# Residue replacements in an antibody Fv modelled against a PIN domain protein

The starting design is an antibody Fv that finds no well-defined position on its target, a PIN domain-containing protein from Candidatus Gottesmanbacteria. All structures and outcomes here are computed predictions, not measurements, and real binding may differ.

Target sequence: MRYLLDTSIIIDLLRNEETVRKFIADHMEDEIITSCICQAEVAAGIYHSKTDDISKRKKQTDEIFSSFFQVSEFDSSQADIFGRIKADLAENGQLIEDMDILIAAACISNNAILVTGNLKHFDRVKNLQIFPL

Starting design: VH: QVQLQQSGAELAKPGASVNLSCKASGYFFRIGYMHWVKQRPGQGLEWIGYIHASLDEISYNQQFKDKATLTADKSSSTAYMQLSRLTYEDSSVYYCARTPPLGRVLGFTLYVWGTGTTVTVSS VL: DVLMTQIPLSLPVSLGDQASISCRSSQNLQDSNGIIYLEWYLQKPGQSPKLLIYKASNRASGVPDRFSGSGSGTDFTLKISRVEAEDLGVYYCFQGLQEPLTFGSGTKLEIK

A model of the two together, with the target as the first chain:
């Protein structure tokens, strides 16, 4: 099985939250990936910090992101899938944030199951398999 | 299914060196810590150290720092442990064992173990 | 170094008995987030060790529910509610918090 962790799940990993730790322990033989979009959101959170521990936080996140099976890069295939999802959601009056559409496009492009705590945002997206946490 | 394939039994003389290998599937090799564990005949388990091939991170139990040398070859998905200056105390079964994905998120849980390599040191 | 003390070293049982194995660490194995870095492994005769319990109380995949782990701080227990023949072997506790990583001396579960 291939699972893609969204940004909030990665933040919970960095906080050692029990639910995410249990997910990893239950899926030890699965391919666990993320997107560079999620990496960008985590990075933005680090640099918004007003503490002097930015270097420590960056080291921690670099370790986590280097340990994914893959950090999916944004490419022309994902751009096309993004456009299709956005048009469909707009037509139905069900738009979600562009960053979430990019994450969904990464999941579809990689044939991955999205792991998220926000089922209500993502269940609007056609052809997206979701593992709610 | 993740499996760790360890090299065959070694017979060596005191003062010699041996090189043990542990092969994993390519993607699991890259994303986890490979640990090495010693078990003397009829005895318990001793942690030797670990290597993470992608992070280029190596750590040793101080007791093994001058005995064991850990390396990894990402292209063959194989971790190696060289045991040097062998003595009779080095006669043991040596296991490789692997942590779950995502580095240290679960600490160093050793969830998959190799079958072990027996090293016998005799004159 | 974190010393891991197991009691008993040998535990003779009859099939169907409850078994209890104690492990004590020389240092607290719980971090500031409440995570407990204590594992239990079983080594059956002639086999490699196998993960039973991770983070003190969580059963690994495929481990029967007759196995349970408990404890906190420095005191930990592995219980087997009804011992079966396949449960025989040597049980090791293990701490993964502080290097050098250390195992307990082992508890041999054997038939009376």
């Amino acid at each position: 099985m291939r699972y893609l962790l969204d940004t909030s799940i990665i933040i919970d990993l960095l906080r050692n939250e029990e639910t995410v730790r249990k997910f990893i322990a239950d899926h030890m033989e699965d391919e666990i990936i993320t997107s560079c979009i999620c990496q960008a959101e985590v990075a933005a959170g680090i640099y918004h910090s007003k503490t002097d521990d930015i270097s420590k936080r960056k080291k921690q996140t670099d370790e986590i992101f280097s340990s994914f099976f893959q950090v999916s890069e944004f490419d022309s295939s994902q751009a096309d899938i993004f456009g299709r999802i956005k048009a469909d959601l707009a037509e139905n009056g069900q738009l979600i944030e562009d960053m979430d559409i990019l994450i969904a496009a990464a999941c579809i492009s990689n044939n991955a199951i999205l792991v998220t705590g926000n089922l209500k945002h993502f269940d609007r997206v056609k052809n997206l398999q979701i593992f709610p946490l | 299914q993740v499996q760790l394939q360890q090299s065959g039994a070694e017979l060596a003389k005191p003062g010699a060196s041996v090189n043990l290998s542990c092969k994993a599937s390519g993607y699991f090799f890259r994303i986890g810590y490979m640990h090495w564990v010693k078990q003397r005949p009829g005895q318990g388990l001793e942690w030797i150290g670990y290597i993470h091939a992608s992070l280029d991170e190596i750590s040793y139990n101080q007791q093994f720092k001058d005995k064991a040398t850990l390396t990894a070859d990402k292209s063959s998905s194989t971790a190696y442990m060289q045991l040097s200056r062998l003595t009779y105390e080095d006669s043991s079964v040596y296991y490789c064992a692997r942590t779950p994905p995502l580095g240290r998120v679960l600490g160093f849980t050793l969830y998959v173990w190799g079958t072990g390599t027996t090293v016998t040191v005799s004159s | 170094d974190v010393l891991m003390t197991q009691i008993p070293l040998s535990l003779p049982v009859s099939l169907g008995d409850q078994a209890s194995i104690s492990c004590r660490s020389s240092q607290n194995l719980q971090d500031s987030n409440g995570i407990i870095y204590l594992e239990w492994y079983l080594q059956k005769p002639g086999q490699s060790p196998k993960l039973l319990i991770y983070k003190a109380s969580n059963r690994a995949s495929g481990v029967p529910d007759r196995f349970s782990g408990s404890g906190s701080g420095t005191d930990f227990t592995l219980k087997i509610s009804r011992v079966e023949a396949e449960d025989l072997g040597v049980y090791y506790c293990f701490q993964g918090l502080q290097e050098p990583l250390t195992f307990g001396s082992g508890t041999k579960l054997e038939i009376k």

Numbering is sequential along each chain. Binder residues are marked VH or VL, and the parent sequence is the best design at each stage.

## VH L102F

The CDR-H3 replacement VH L102F is predicted to be advantageous and enters the parent sequence. The Fv now settles into place, with the phenylalanine against target L13, I24, I32, I64, S67 and F68. The larger ring probably fills this mostly nonpolar pocket better than leucine.

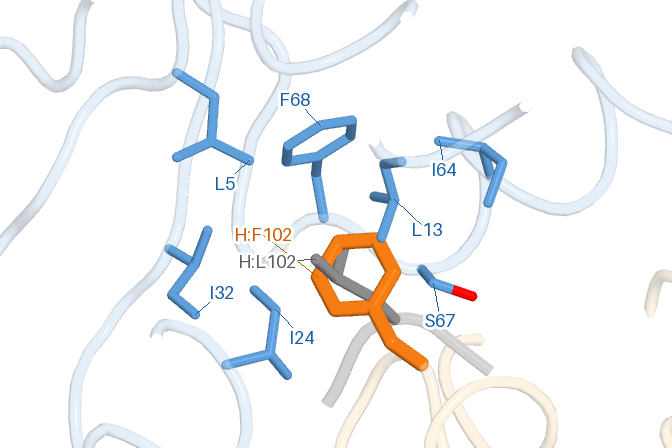
VH L102F among target L13, I24, I32, I64 and F68, with the old side chain gray, the new one orange and target residues blue. Only one of the repeated predictions is pictured each time, with dashes for its possible hydrogen bonds; the discussion ignores those that don't recur across predictions.

## VH R104I and L106F

With VH R104I and L106F, predicted affinity increases greatly, and both are kept. VH 104 trades a salt bridge to target E63 for packing against target L13, L14 and I64. VH 106 stays on target I24 and A25 while exchanging R21 for M28. Backbone hydrogen bonds also form from VH F102 to target S67 and VH G103 to target E63. Better hydrophobic burial is a plausible cause, though neither replacement can be credited alone.

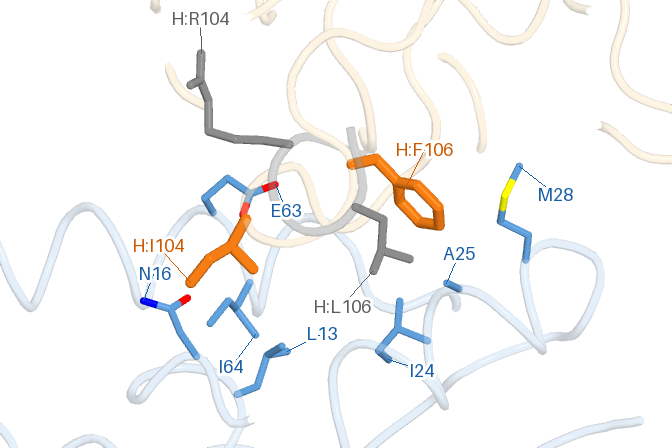
VH R104I and L106F with target L13, I24, M28, E63 and I64.

## VH G103S and I104P

Combining VH G103S and I104P is predicted to be severely damaging. In the parent sequence, the glycine backbone bonds to target E63 and the isoleucine covers target L13, L14 and I64; the variant cannot be placed reliably. Both replacements restrict the backbone and may distort the loop.

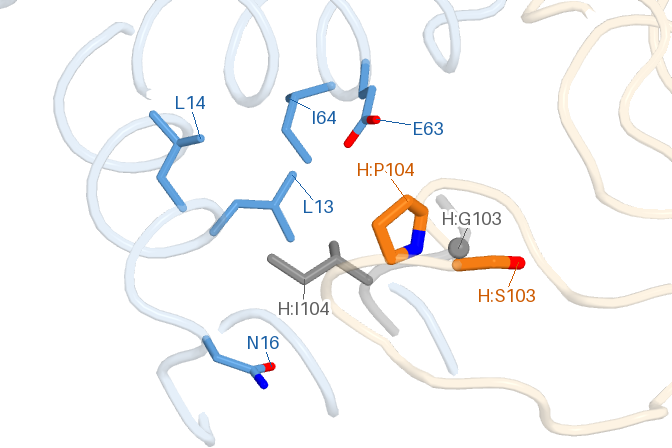
VH G103S and I104P near target L13, L14, E63 and I64.

## VH V105L and VL N58D

Predicted affinity decreases sharply with VH V105L and VL N58D. The valine rests on target R21 and I24, while the CDR-L2 asparagine has no stable contact. The variant lacks a defined binding mode, leaving the cause unclear.

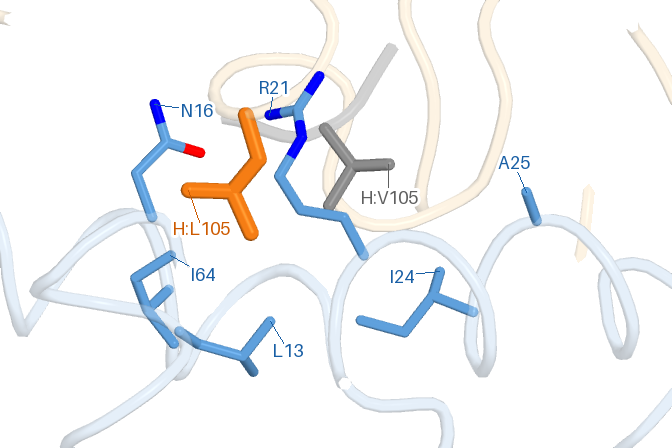
VH V105L beside target L13, N16, R21 and I24.

## VH P101V, VH I104N and VL I35V

The variant carrying VH P101V, VH I104N and VL I35V is predicted to bind far more weakly. The original residues meet target S67, the L13/L14/I64 patch and R21, respectively, and no dependable arrangement survives their replacement. Polar asparagine may suit that patch poorly, but its effect is not isolated.

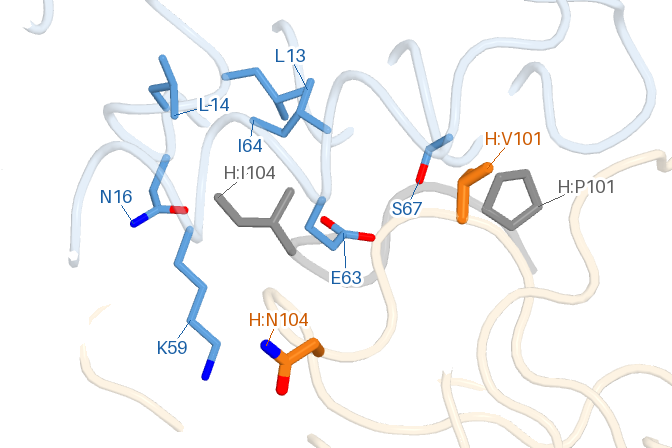
VH P101V and I104N, overlaid on the parent pose, with target L13, L14, I64 and S67.

## VH V105L

On its own, VH V105L is predicted to be damaging. Leucine keeps valine's contacts with target R21 and I24 and adds L13 and N16, but VH I104 loses target L13 and VH P101 loses target S67. The longer side chain seems to displace its neighbours.

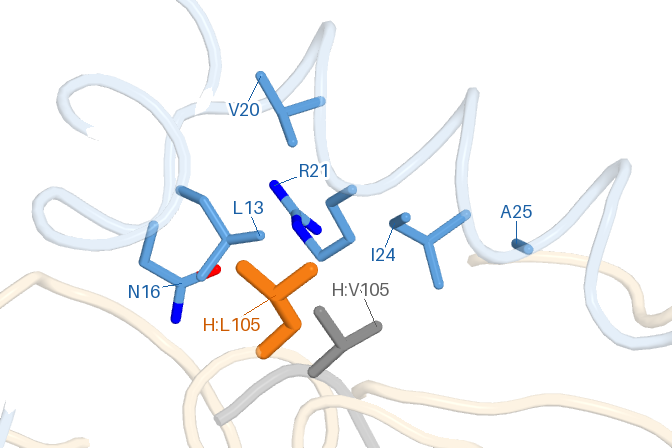
VH V105L among target L13, N16, V20, R21 and I24.

## VH Y27R and P101S

VH Y27R with P101S brings a large decrease in predicted affinity. The CDR-H1 arginine retains tyrosine's contact with target F69 and adds a salt bridge to target E31. Serine stays against target S67 and hydrogen-bonds to its backbone, while VH L55 loses target D62. The new polar bonds may not repay the costs of shedding water and losing proline's rigidity.

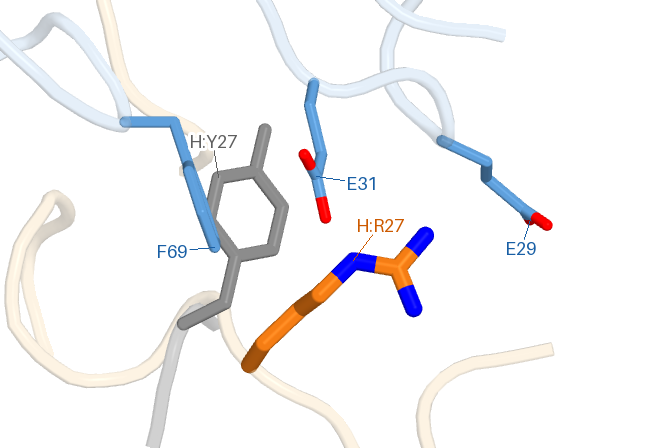
VH Y27R near target E29, E31 and F69, with the parent laid onto the variant's pose.

## VH F106Q and VL S61G

Together, VH F106Q and VL S61G are predicted to be highly damaging. The phenylalanine lies across target I24, A25 and M28, whereas the serine only grazes target E29. The variant has no settled position, plausibly because glutamine substitutes poorly for a ring on this nonpolar surface.

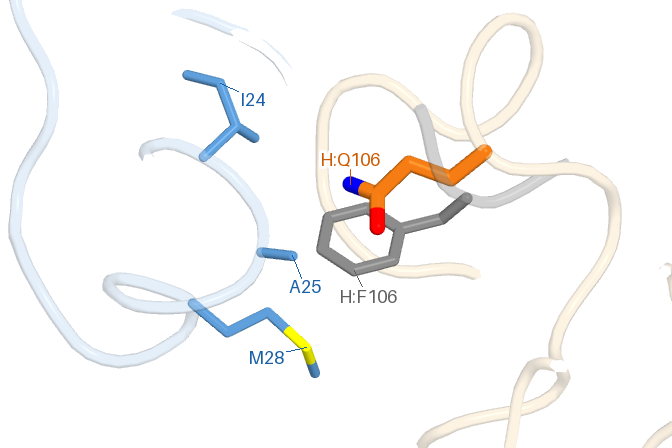
VH F106Q, overlaid on the parent pose, with target I24, A25 and M28.

## VH S54G, VH V105L and VL I35L

Predicted affinity decreases with VH S54G, VH V105L and VL I35L. VH 54 has no lasting contact in either form, and VL 35 remains on target R21. VH L105 again reaches target L13 as VH I104 loses it, and VH L55 leaves target D62 and E63. A new backbone hydrogen bond from VH I104 to target N16 apparently fails to compensate.

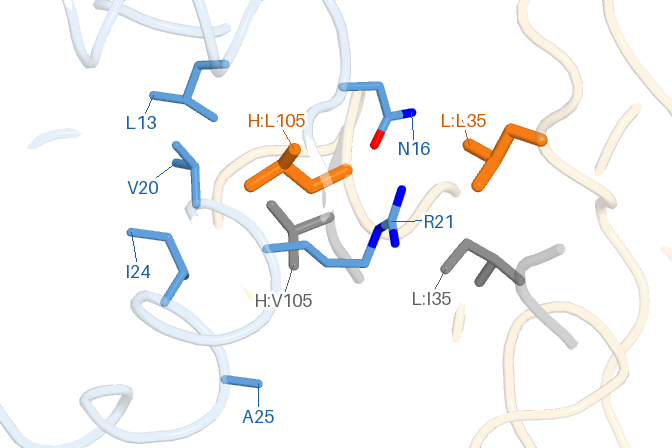
VH V105L and VL I35L with target L13, N16, R21 and I24.

## VH F102L and I104P

Introducing VH F102L and I104P lowers predicted affinity steeply. The ring against target L13, I24, I32 and F68 is removed along with the isoleucine on target L13, L14 and I64. Placement becomes uncertain, consistent with lost hydrophobic anchoring or a distorted loop.

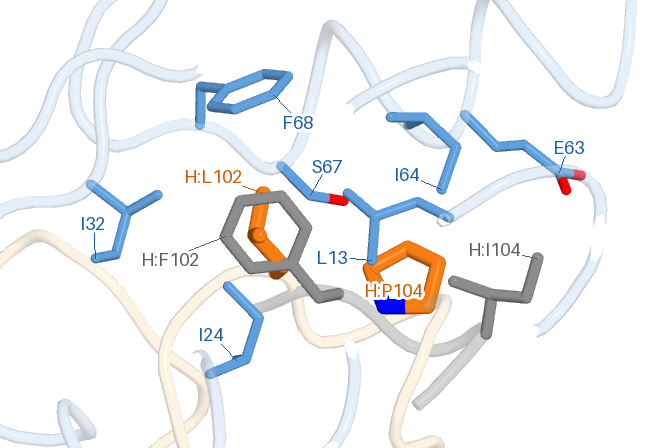
VH F102L and I104P near target L13, I24, I32, I64 and F68.

## VH F102Y

The single replacement VH F102Y is predicted to be severely damaging. Only a hydroxyl is added, yet the Fv no longer docks convincingly. The pocket of target L13, I24, I32 and F68 probably lacks the room or the hydrogen-bonding partner that this group needs.

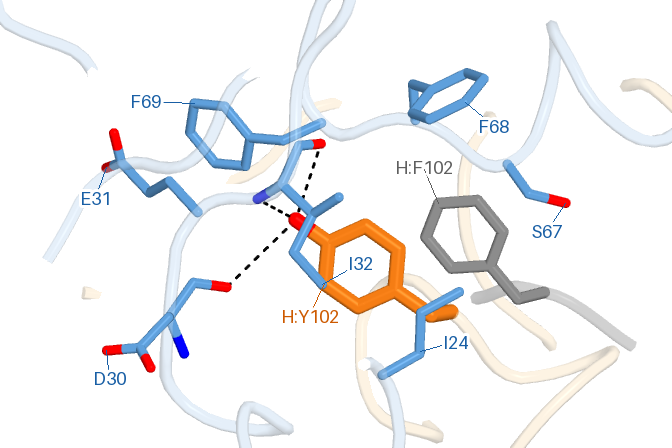
VH F102Y among target I24, I32, S67 and F68.

## VL I35L and Y54F

VL I35L and Y54F are predicted to be tolerated, with no clear gain, so neither is kept. VL 35 loosens its contact with target R21, framework position VL 54 loses a glancing contact with target A25, and VH P100 leaves target M28. These contacts appear to contribute little.

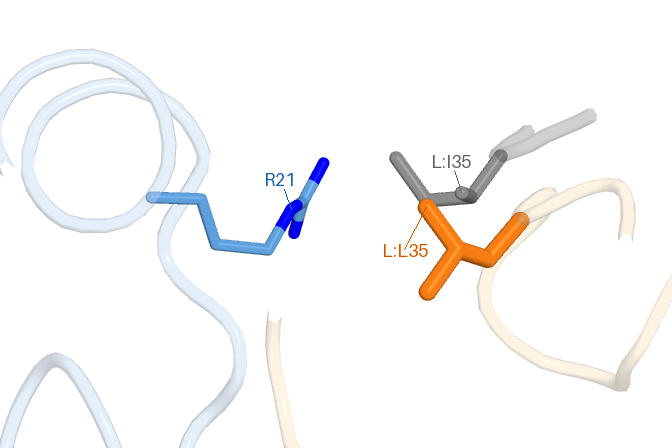
VL I35L beside target R21.

## VH F106N and VL I35V

A large decrease in predicted affinity follows VH F106N and VL I35V. Both shorten contacting side chains, the first on target I24, A25 and M28 and the second on target R21, and no reliable complex emerges. As with glutamine, a polar amide at VH 106 is a likely but unisolated cause.

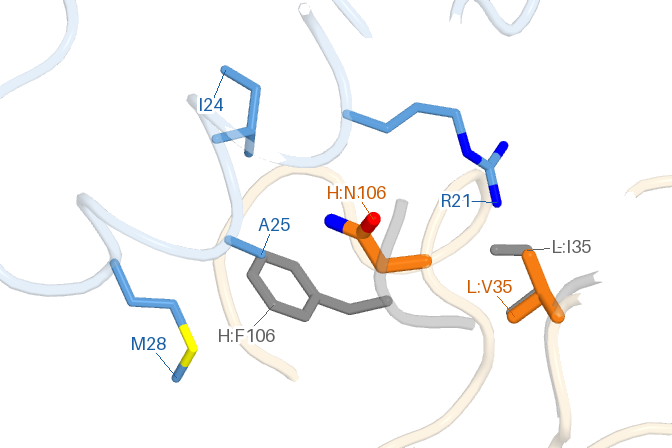
VH F106N and VL I35V, overlaid on the parent pose, with target R21, I24, A25 and M28.

## VH A53P, VL N58D and VL G96D

Predicted affinity increases with VH A53P, VL N58D and VL G96D, and all three join the parent sequence. These positions, in CDR-H2, CDR-L2 and CDR-L3, make no persistent target contact before or after, so contacts do not explain the gain. Altered loop shape or charge might contribute.

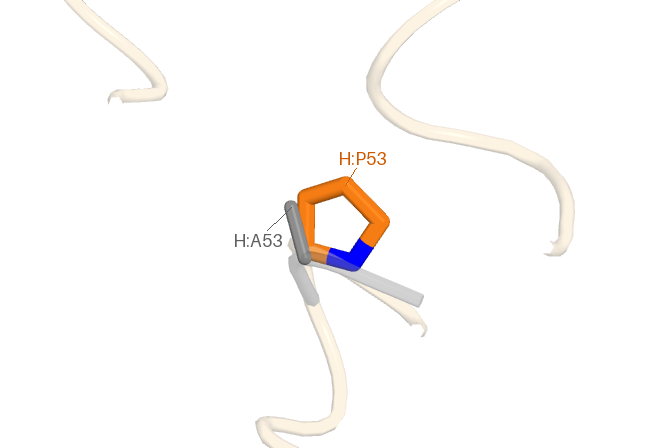
VH A53P, with no target residue close enough to be drawn.

## VH V105L in the updated parent sequence

In this background, VH V105L is predicted to be damaging. Leucine extends beyond target R21 and I24 to L13 and N16. VH I104 gains a backbone hydrogen bond to target N16 but again loses target L13, supporting the idea that the adjacent side chains compete for space.

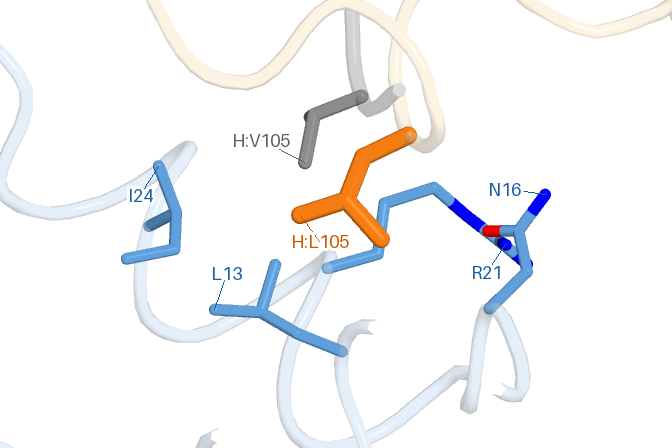
VH V105L with target L13, N16, R21 and I24.

## VH P100S, VH F108M and VL I35L

The combination of VH P100S, VH F108M and VL I35L is predicted to be strongly damaging. In the parent sequence, the proline meets target M28, the isoleucine meets target R21, and the phenylalanine has no regular target partner. The variant's position is unresolved, perhaps because the VH replacements weaken support for CDR-H3.

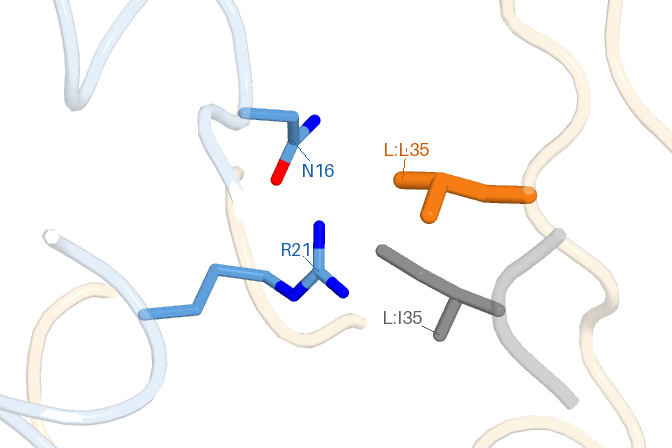
VL I35L near target N16 and R21.

## VH V105L, VH Y111F and VL I35L

With VH V105L, VH Y111F and VL I35L, predicted affinity decreases. VH 111 keeps its contact with target M28, and VL 35 moves from target R21 to N16. VH L105 once more takes over target L13 from VH I104, suggesting the same crowding.

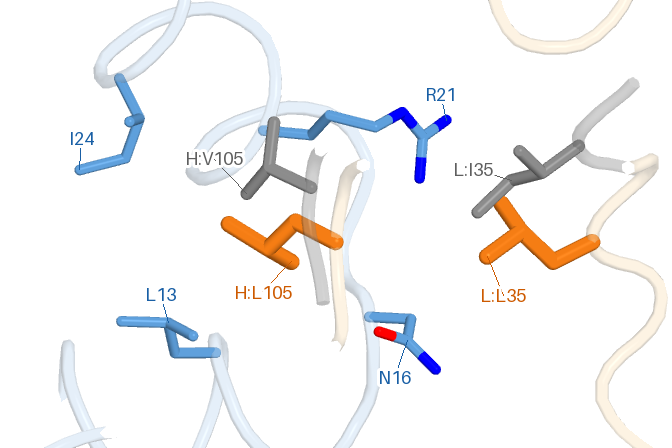
VH V105L and VL I35L among target L13, N16, R21 and I24.

## The final design and the target's preferences

The best design carries VH A53P, L102F, R104I and L106F with VL N58D and G96D. Its predicted affinity is far above that of the start, although the modelled interface is only moderately certain.

Final design: VH: QVQLQQSGAELAKPGASVNLSCKASGYFFRIGYMHWVKQRPGQGLEWIGYIHPSLDEISYNQQFKDKATLTADKSSSTAYMQLSRLTYEDSSVYYCARTPPFGIVFGFTLYVWGTGTTVTVSS VL: DVLMTQIPLSLPVSLGDQASISCRSSQNLQDSNGIIYLEWYLQKPGQSPKLLIYKASDRASGVPDRFSGSGSGTDFTLKISRVEAEDLGVYYCFQDLQEPLTFGSGTKLEIK

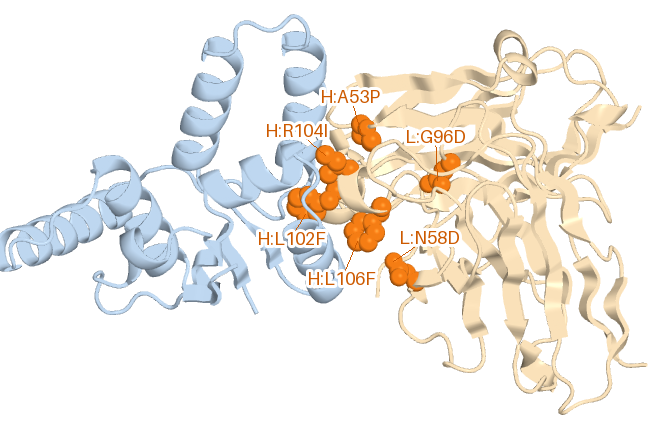
The final complex, with the target pale blue, the binder pale orange and side chains differing from the start as orange spheres.

The predictions favor a hydrophobic CDR-H3 set against a largely helical site. The clearest preference is for phenylalanine at VH 102, in the pocket of target L13, I24, I32 and F68, where both leucine and tyrosine do worse. At VH 105, compact valine on target R21 and I24 is preferred to leucine, despite leucine's wider reach. Evidence from combined replacements supports isoleucine at VH 104 against target L13 and I64, and phenylalanine at VH 106 across target I24, A25 and M28.

Backbone hydrogen bonds from VH F102 and G103 to target S67 and E63 hold this core, flanked by VH Y27 on target F69 and VH L55 on target D62, E63 and S66. The peripheral contact at VL 35 appears more forgiving. The predictions favor retaining VH P100, P101 and G103, and avoiding a hydroxyl at VH 102, proline at VH 104, extra bulk at VH 105 and polar side chains at VH 104 or 106.